Mutating a minibinder against the sigma factor SigM

The starting design is a 69-residue minibinder whose three helices lie against a largely helical site on RNA polymerase sigma factor SigM from Sedimentisphaera. All structures and binding outcomes here come from computational prediction, not from measurement.

Target sequence: MKIKKENSDFIKHYSRVQLRLYTYLLASVHNRNDADELMQEVSLILWESFDKYDPSYDFAGWALGIAKNKVKEHMRSRKRAPVFGENFYESLVQLAQYSDDNQAERIELLQKCIKKLNTSDRKLLLMRFKKEFSVKKISEITGRSGNGIYKSLARIVALLRSCIKRELLRQE

Starting binder sequence: MDIEFELRLAFFPGMSRAALQDRIAEASERISELKEEGDEDDEEEIEDLKERLKALMQAVISKEEEEEE

Predicted structure:
């Protein structure tokens, strides 16, 4: 217990947001070296400004606000237009700031429903979402029209939505 | 529930944090490249990459909660 309480409080807060900050920076600046540099700059600002942090506010939100401003400064100093629109940067902040408590349960339900698809539908779904192929790429591989692939994917998504709804009702 | 978003998440279990971070960097760089090119035909790819980027970020955050010890 040799660390001052103030320093211990900062380390506790910072350790909880470190990954969220880096993930936001990595997504926002499209260059790993720049993200690493900005992470160091943001971390220093947080340390130097911790006595100004109001504990009634969420620390992750405060830290991500500083990171967002540093990204704007970074783009300005390098004379580069922002890659994303303002609303999209805000959506990245929201994702970095907040956890989804039920994600694992929803993924488990979805995976059960995927197993119920016929072989052809499951193969198409896996190309699109597991292999992350574009519809254009799938069209090239399968010889099917892009419009036909879109229609098949929409039908499969509807089947999955219906299956998920049934599974959720059974849990009540 | 946004089924398409959840489908992007469904296949990230089993990937390491580092692998997910690599995918975030790749997606972000690709969006930047497509925007510099300015080809109207790439708008659909840009929007797909944006949704993938959001799903990847959520997957990384979920790994933080699993690895707290």
């Amino acid at each position: 217990m040799k660390i001052k309480k103030e320093n211990s409080d900062f380390i506790k807060h910072y350790s909880r947001v470190q990954l969220r900050l880096y993930t936001y920076l990595l997504a926002s600046v499209h260059n790993r070296n720049d993200a690493d540099e900005l992470m160091q700059e943001v971390s220093l600002i947080l340390w130097e400004s911790f006595d100004k942090y109001d504990p009634s506010y969420d620390f992750a939100g405060w830290a991500l606000g500083i990171a967002k401003n540093k990204v704007k400064e970074h783009m300005r100093s390098r004379k580069r237009a922002p890659v994303f629109g303002e609303n999209f940067y805000e959506s990245l902040v929201q994702l970095a700031q907040y956890s989804d408590d039920n994600q694992a349960e929803r993924i488990e339900l979805l995976q059960k429903c995927i197993k119920k698809l016929n072989t052809s539908d499951r193969k198409l779904l896996l190309m699109r979402f597991k292999k992350e192929f574009s519809v254009k790429k799938i069209s090239e591989i399968t010889g099917r029209s892009g419009n036909g692939i879109y229609k098949s994917l929409a039908r499969i998504v509807a089947l999955l939505r219906s299956c998920i709804k049934r599974e959720l009702l059974r849990q009540e | 529930m946004d089924i398409e978003f959840e489908l992007r998440l469904a296949f990230f279990p089993g990937m390491s944090r580092a692998a997910l971070q690599d995918r975030i960097a790749e997606a972000s760089e690709r969006i930047s490249e497509l925007k510099e090119e300015g080809d109207e035909d790439d708008e659909e790819e840009i929007e797909d990459l944006k949704e993938r980027l959001k799903a990847l970020m959520q997957a990384v955050i979920s790994k933080e909660e699993e690895e707290e010890e």

Binder helix 1 sets I3, L7 and F11 against a mostly hydrophobic surface that includes target L110, F129 and L160. Helix 2 runs past target L26, A27 and the loop residues H30, V83 and F84. Helix 3 rests on target T23, F88 and L92 and forms salt bridges with target R20, R128 and E132.

What do L7S and A10E, both in binder helix 1, do to the starting design? Predicted binding is far weaker. Originally, L7 nestles among target L110, I114, L125, F129 and L160, and the backbone of A10 hydrogen-bonds to target Q111. The variant cannot be placed reliably, so its contacts are unknown. A small polar serine and a charged glutamate probably suit this oily surface poorly, though their effects cannot be separated.

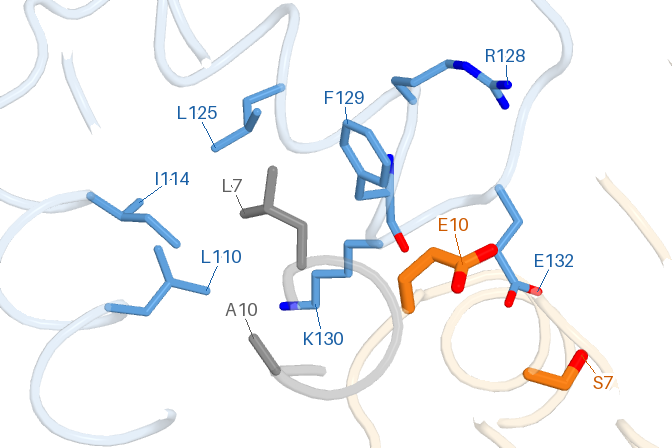
L7S and A10E are laid onto the earlier design's pose near target L110, I114, L125 and F129, with old side chains gray, new ones orange and target residues blue. Only one of the repeated predictions is pictured each time, with dashes for its possible hydrogen bonds; only those that persist from model to model count as bonds in the text.

How does the design fare with R17L and L53Y? The predicted effect is strongly negative. In helix 2, leucine touches target L19 as arginine did. In helix 3, tyrosine keeps the contacts of L53 with target A27, F84 and F88 and adds L92, while binder Q21 and I24 lose target L26. The bulkier ring may shift the helices, but the contacts do not clearly explain so large a drop.

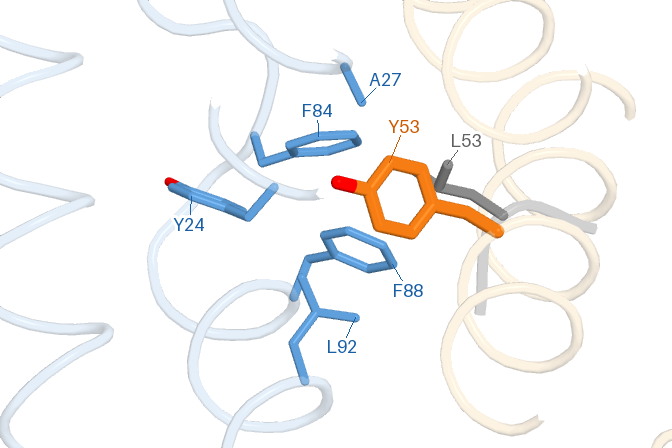
L53Y is shown with target Y24, A27, F84, F88 and L92.

What follows from A10L and E65I? Predicted binding is about the same. Leucine lies against target I107 and Q111 in place of alanine's backbone hydrogen bond to Q111. Near the end of helix 3, isoleucine cannot keep glutamate's hydrogen bond to target S99. Gains and losses may cancel, and the starting design is retained.

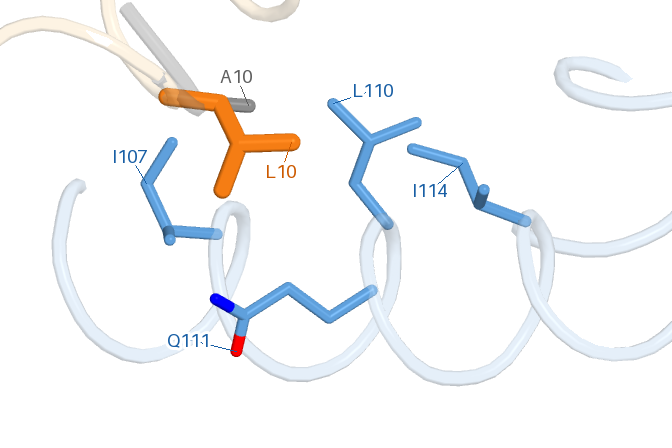
A10L is shown with target I107, L110, Q111 and I114.

What happens when helix 2 receives Q21L and S28R? This variant is predicted to bind better. Binder S28 touched target A27 and H30 and hydrogen-bonded to the A27 backbone. Arginine bonds to the backbone of target A27, S28 and V29 and also reaches V83 and F84. Its long side chain, rich in hydrogen-bond donors, plausibly suits carbonyls exposed where the target helix ends. Binder L21 keeps a hydrophobic contact with target L26. Neither mutation is tested alone, and both enter the best design so far.

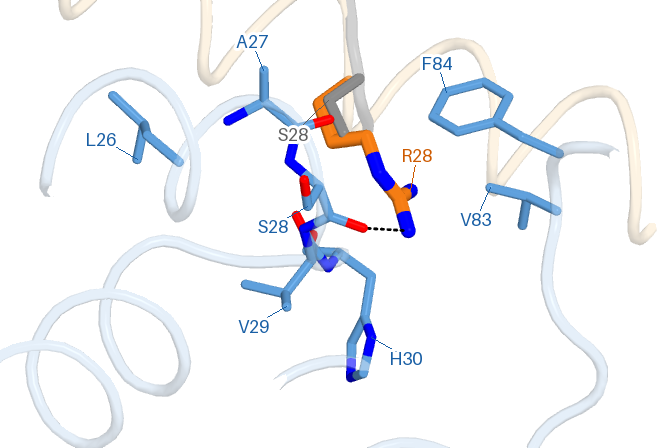
Binder S28R is shown with target A27, S28, V29, V83 and F84.

How do F12I and S62M affect that design? They are expected to enhance affinity, and both are carried forward. In helix 3, S62 by now only grazes target Q103, whereas methionine lies against Q103, A104 and I107. Binder loop residue 12 goes from brushing target E132 to having no stable contact. Methionine's nonpolar reach is a tempting explanation, but the pair shares the credit, and other contacts change too, with binder F11 gaining target I114.

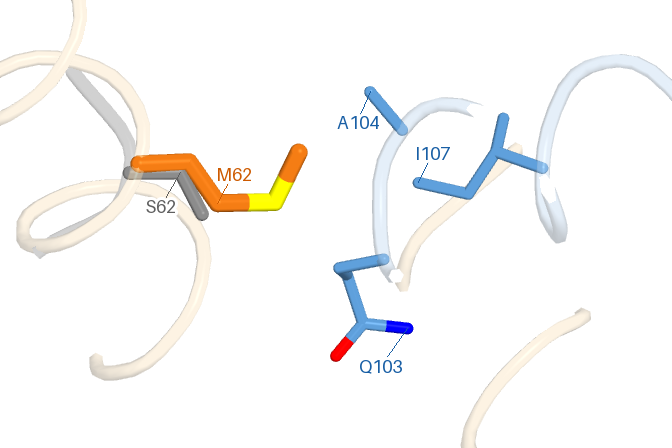
S62M is shown with target Q103, A104 and I107.

What is the result of R17N with E68M? The pair is computed to be unfavorable. Arginine rested on target L19, which the shorter asparagine scarcely reaches. At the end of helix 3, methionine meets target R16, where glutamate had no lasting contact. The loss at target L19 may outweigh this peripheral gain.

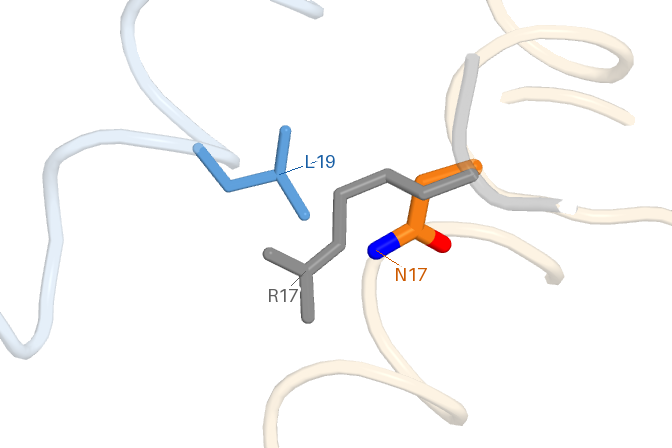
R17N is shown with target L19.

How does a trial of L7I and E64H turn out? Predicted binding is weaker. Isoleucine is hydrophobic like leucine but branches closer to the backbone, and it loses target I114 while keeping leucine's other partners. In helix 3, histidine stays on target L19 but gives up glutamate's salt bridge with target R20. Either loss could matter.

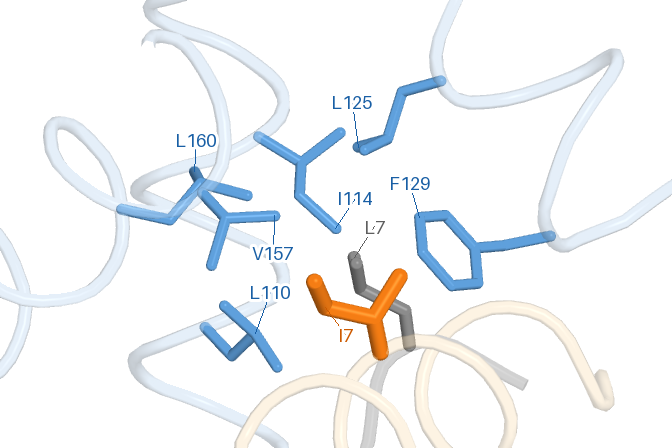
L7I is shown with target L110, I114, L125, F129 and L160.

What comes of I3M and R23K? The predicted effect is neutral, and neither is kept. In helix 1, methionine retains isoleucine's contacts with target V157, L160 and R161 and adds L110 and I164. Position 23 in helix 2 has no persistent target contact before or after. Meanwhile binder I61 and M62 lose target A96 and I107, respectively, which may offset the extra packing.

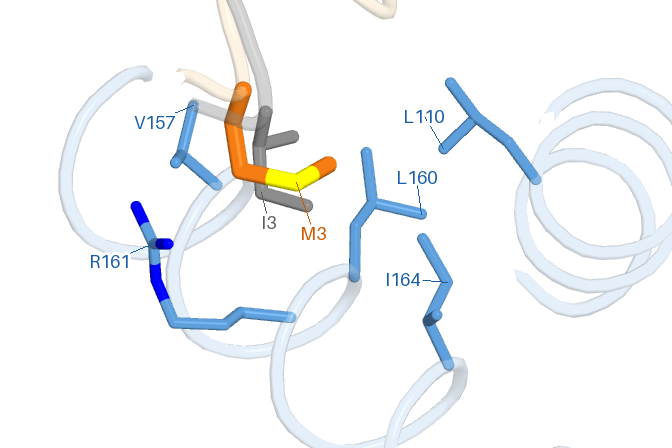
I3M is shown with target L110, V157, L160, R161 and I164.

What if F11Q is combined with R52T? The variant is predicted to bind worse. Phenylalanine spread across target I114, L126, F129 and K130, whereas glutamine holds only K130. In helix 3, threonine replaces arginine's salt bridge to target E132 with a hydrogen bond and packing. Lost hydrophobic coverage is a likely cause, although the lost charge pairing may contribute.

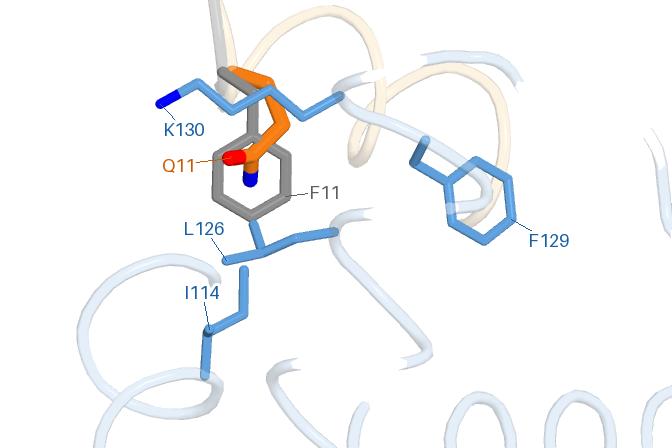
F11Q is shown with target I114, L126, F129 and K130.

Where do A10N and M62N leave the design? Predicted binding is essentially unchanged, so the best design so far stands. Alanine, now only skimming the target, gives way to an asparagine that hydrogen-bonds to target Q111. Binder N62 trades methionine's packing for a hydrogen bond to target Q103. Polar contacts with these glutamines may compensate, so methionine does not appear indispensable at 62.

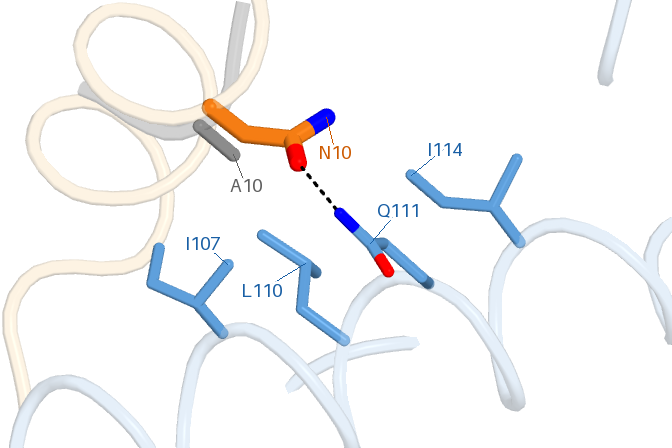
A10N is shown with target I107, L110, Q111 and I114.

What does pairing L7I with R23K do? It is expected to reduce affinity. Isoleucine again loses target I114, and binder M1 slips off target I164. Lysine, like the arginine it replaces, makes no steady contact. Since R23K also appeared in a neutral trial, the altered shape at position 7 is the likelier cause.

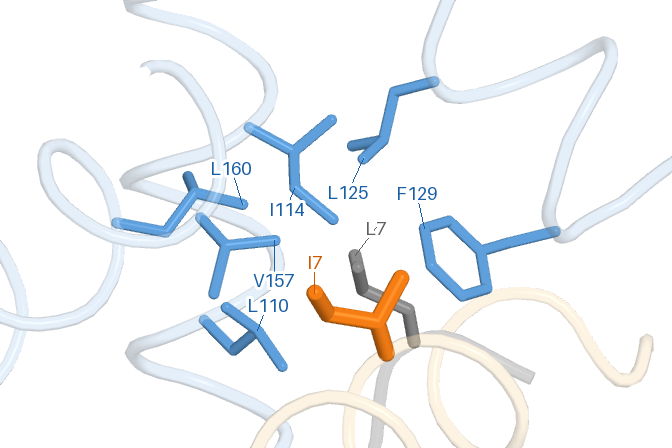
L7I is shown among target L110, I114, L125, F129 and V157.

And what about L7I with E44D? The predicted effect is negative. Position 7 once more lets go of target I114. In helix 3, E44 formed a salt bridge with target R128 and a hydrogen bond to the backbone of target V135, and aspartate keeps neither. It has the same charge but is presumably too short to reach.

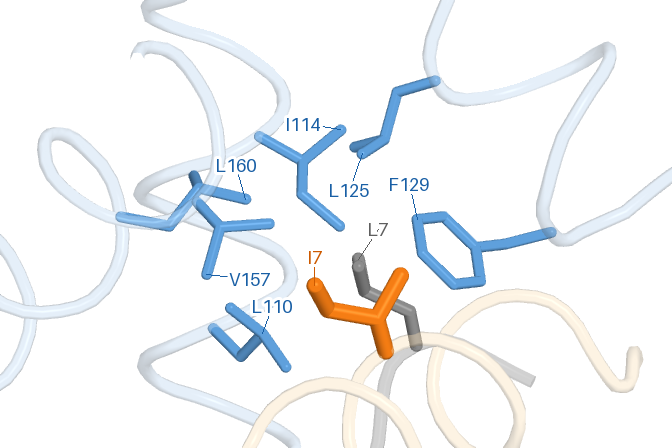
L7I is shown beside target I114, L125, F129 and L160.

How does the design respond to L21F and R28Y? It is predicted to bind far worse. Phenylalanine adds target L19 to leucine's contacts with Y22 and L26. Tyrosine covers much the same surface as arginine, plus target H30, but hydrogen-bonds only to the backbone of target S28, dropping the bonds to A27 and V29. A hydroxyl probably cannot replace arginine's array of donors, though the larger ring at 21 may also play a part.

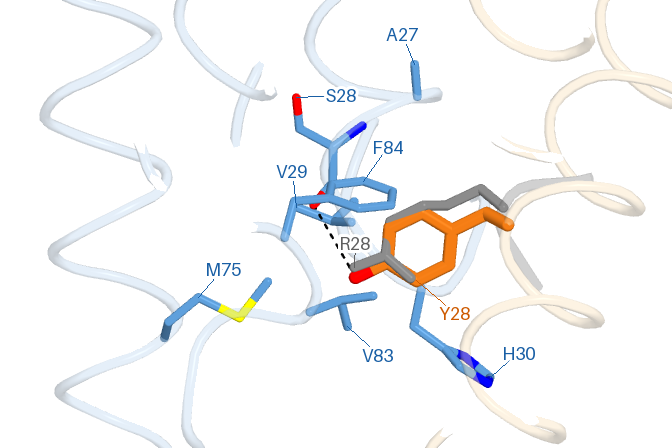
R28Y is shown with target A27, S28, V29, H30, V83 and F84.

What do L7V and R17E bring? The combination is computed to be unfavorable. Valine, smaller than leucine, keeps target L110, L125 and F129 but loses I114 and L160, which suggests an underfilled pocket. Glutamate touches target L19 as arginine did, so the contacts reveal nothing about the cost of reversing that charge.

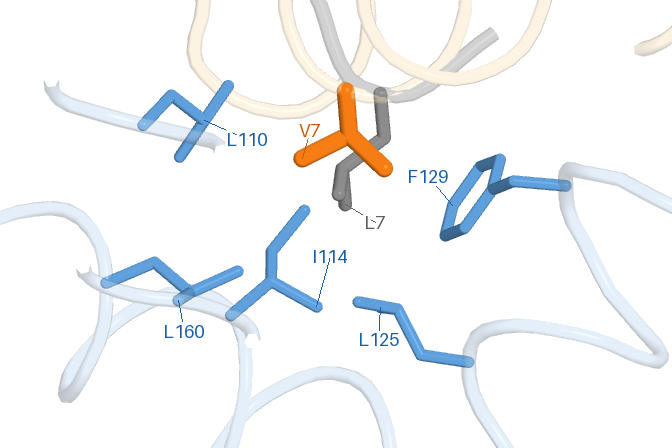
L7V is shown with target L110, I114, L125, F129 and L160.

What is the effect of the neighboring mutations E6Y and L7I? Predicted binding is weaker. Glutamate had a hydrogen bond to target Q103 and a salt bridge with R106. Tyrosine leans on both and hydrogen-bonds to R106, but has no charge to pair with it. Isoleucine again misses target I114. L7I is never tested alone, yet its poor showing with every partner points to a preference for leucine's shape.

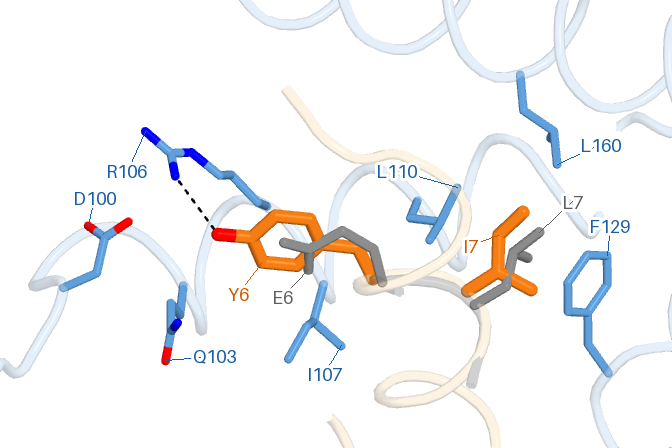
E6Y and L7I are shown with target Q103, R106, L110, F129 and L160.

How do F5M and R28K compare with the best design so far? They are expected to reduce affinity greatly. In helix 1, phenylalanine sat on target L95, while methionine merely brushes target Q103. Lysine keeps arginine's charge and its hydrogen bond to the backbone of target V29, but loses those to target A27 and S28. As with tyrosine, this suggests that the hydrogen-bond network matters, although F5M may share the blame.

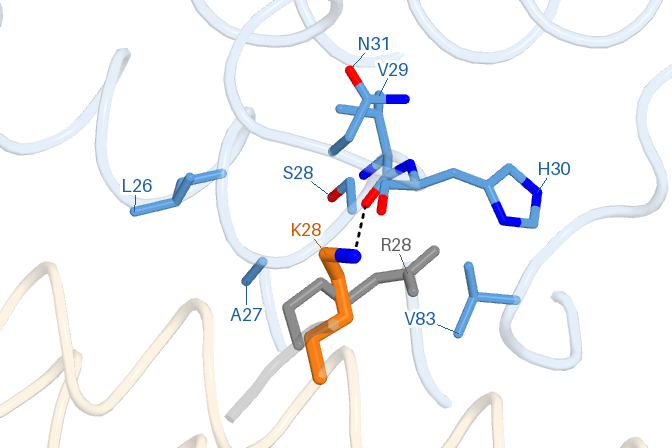
R28K is shown with target A27, S28, V29, H30 and V83.

The best design overall carries F12I, Q21L, S28R and S62M, and it is predicted to bind far better than the start, with a confidently modelled interface.

Final binder sequence: MDIEFELRLAFIPGMSRAALLDRIAEARERISELKEEGDEDDEEEIEDLKERLKALMQAVIMKEEEEEE

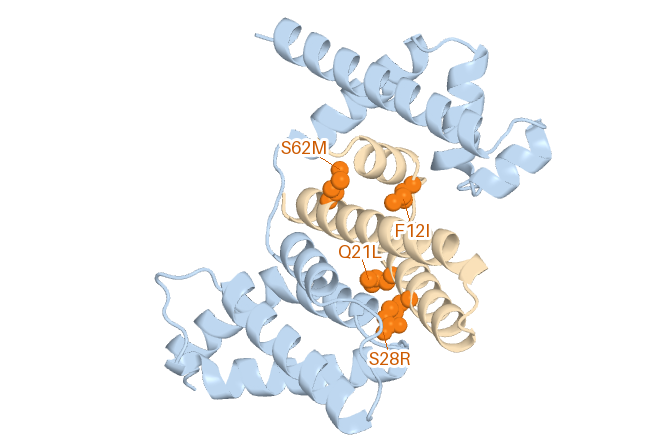
The final complex is shown with the target pale blue, the binder pale orange and the side chains that differ from the start as orange spheres.

Because every trial pairs mutations, the preferences of single positions are inferences. On binder helix 1, the predictions favor leucine at 7, reaching target I114 in the hydrophobic pocket, and a large nonpolar side chain such as phenylalanine at 11, over target L126 and F129. On helix 2, they favor arginine at 28, bonding to the backbone of target A27, S28 and V29, along with leucine at 21 against target L26.

Around these, the predictions support keeping binder F5, R17 and L53, and the salt bridges from binder E6, E44, R52 and E64 to target R106, R128, E132 and R20, respectively. Binder positions 3, 10, 23 and 65 look more tolerant, and 62 can either pack with methionine or, alongside N10, hydrogen-bond with asparagine. The changes to avoid, by these predictions, are a small, polar or beta-branched residue at 7, a polar replacement at 11, and a substitute at 28 that keeps arginine's charge or bulk without its full set of hydrogen bonds.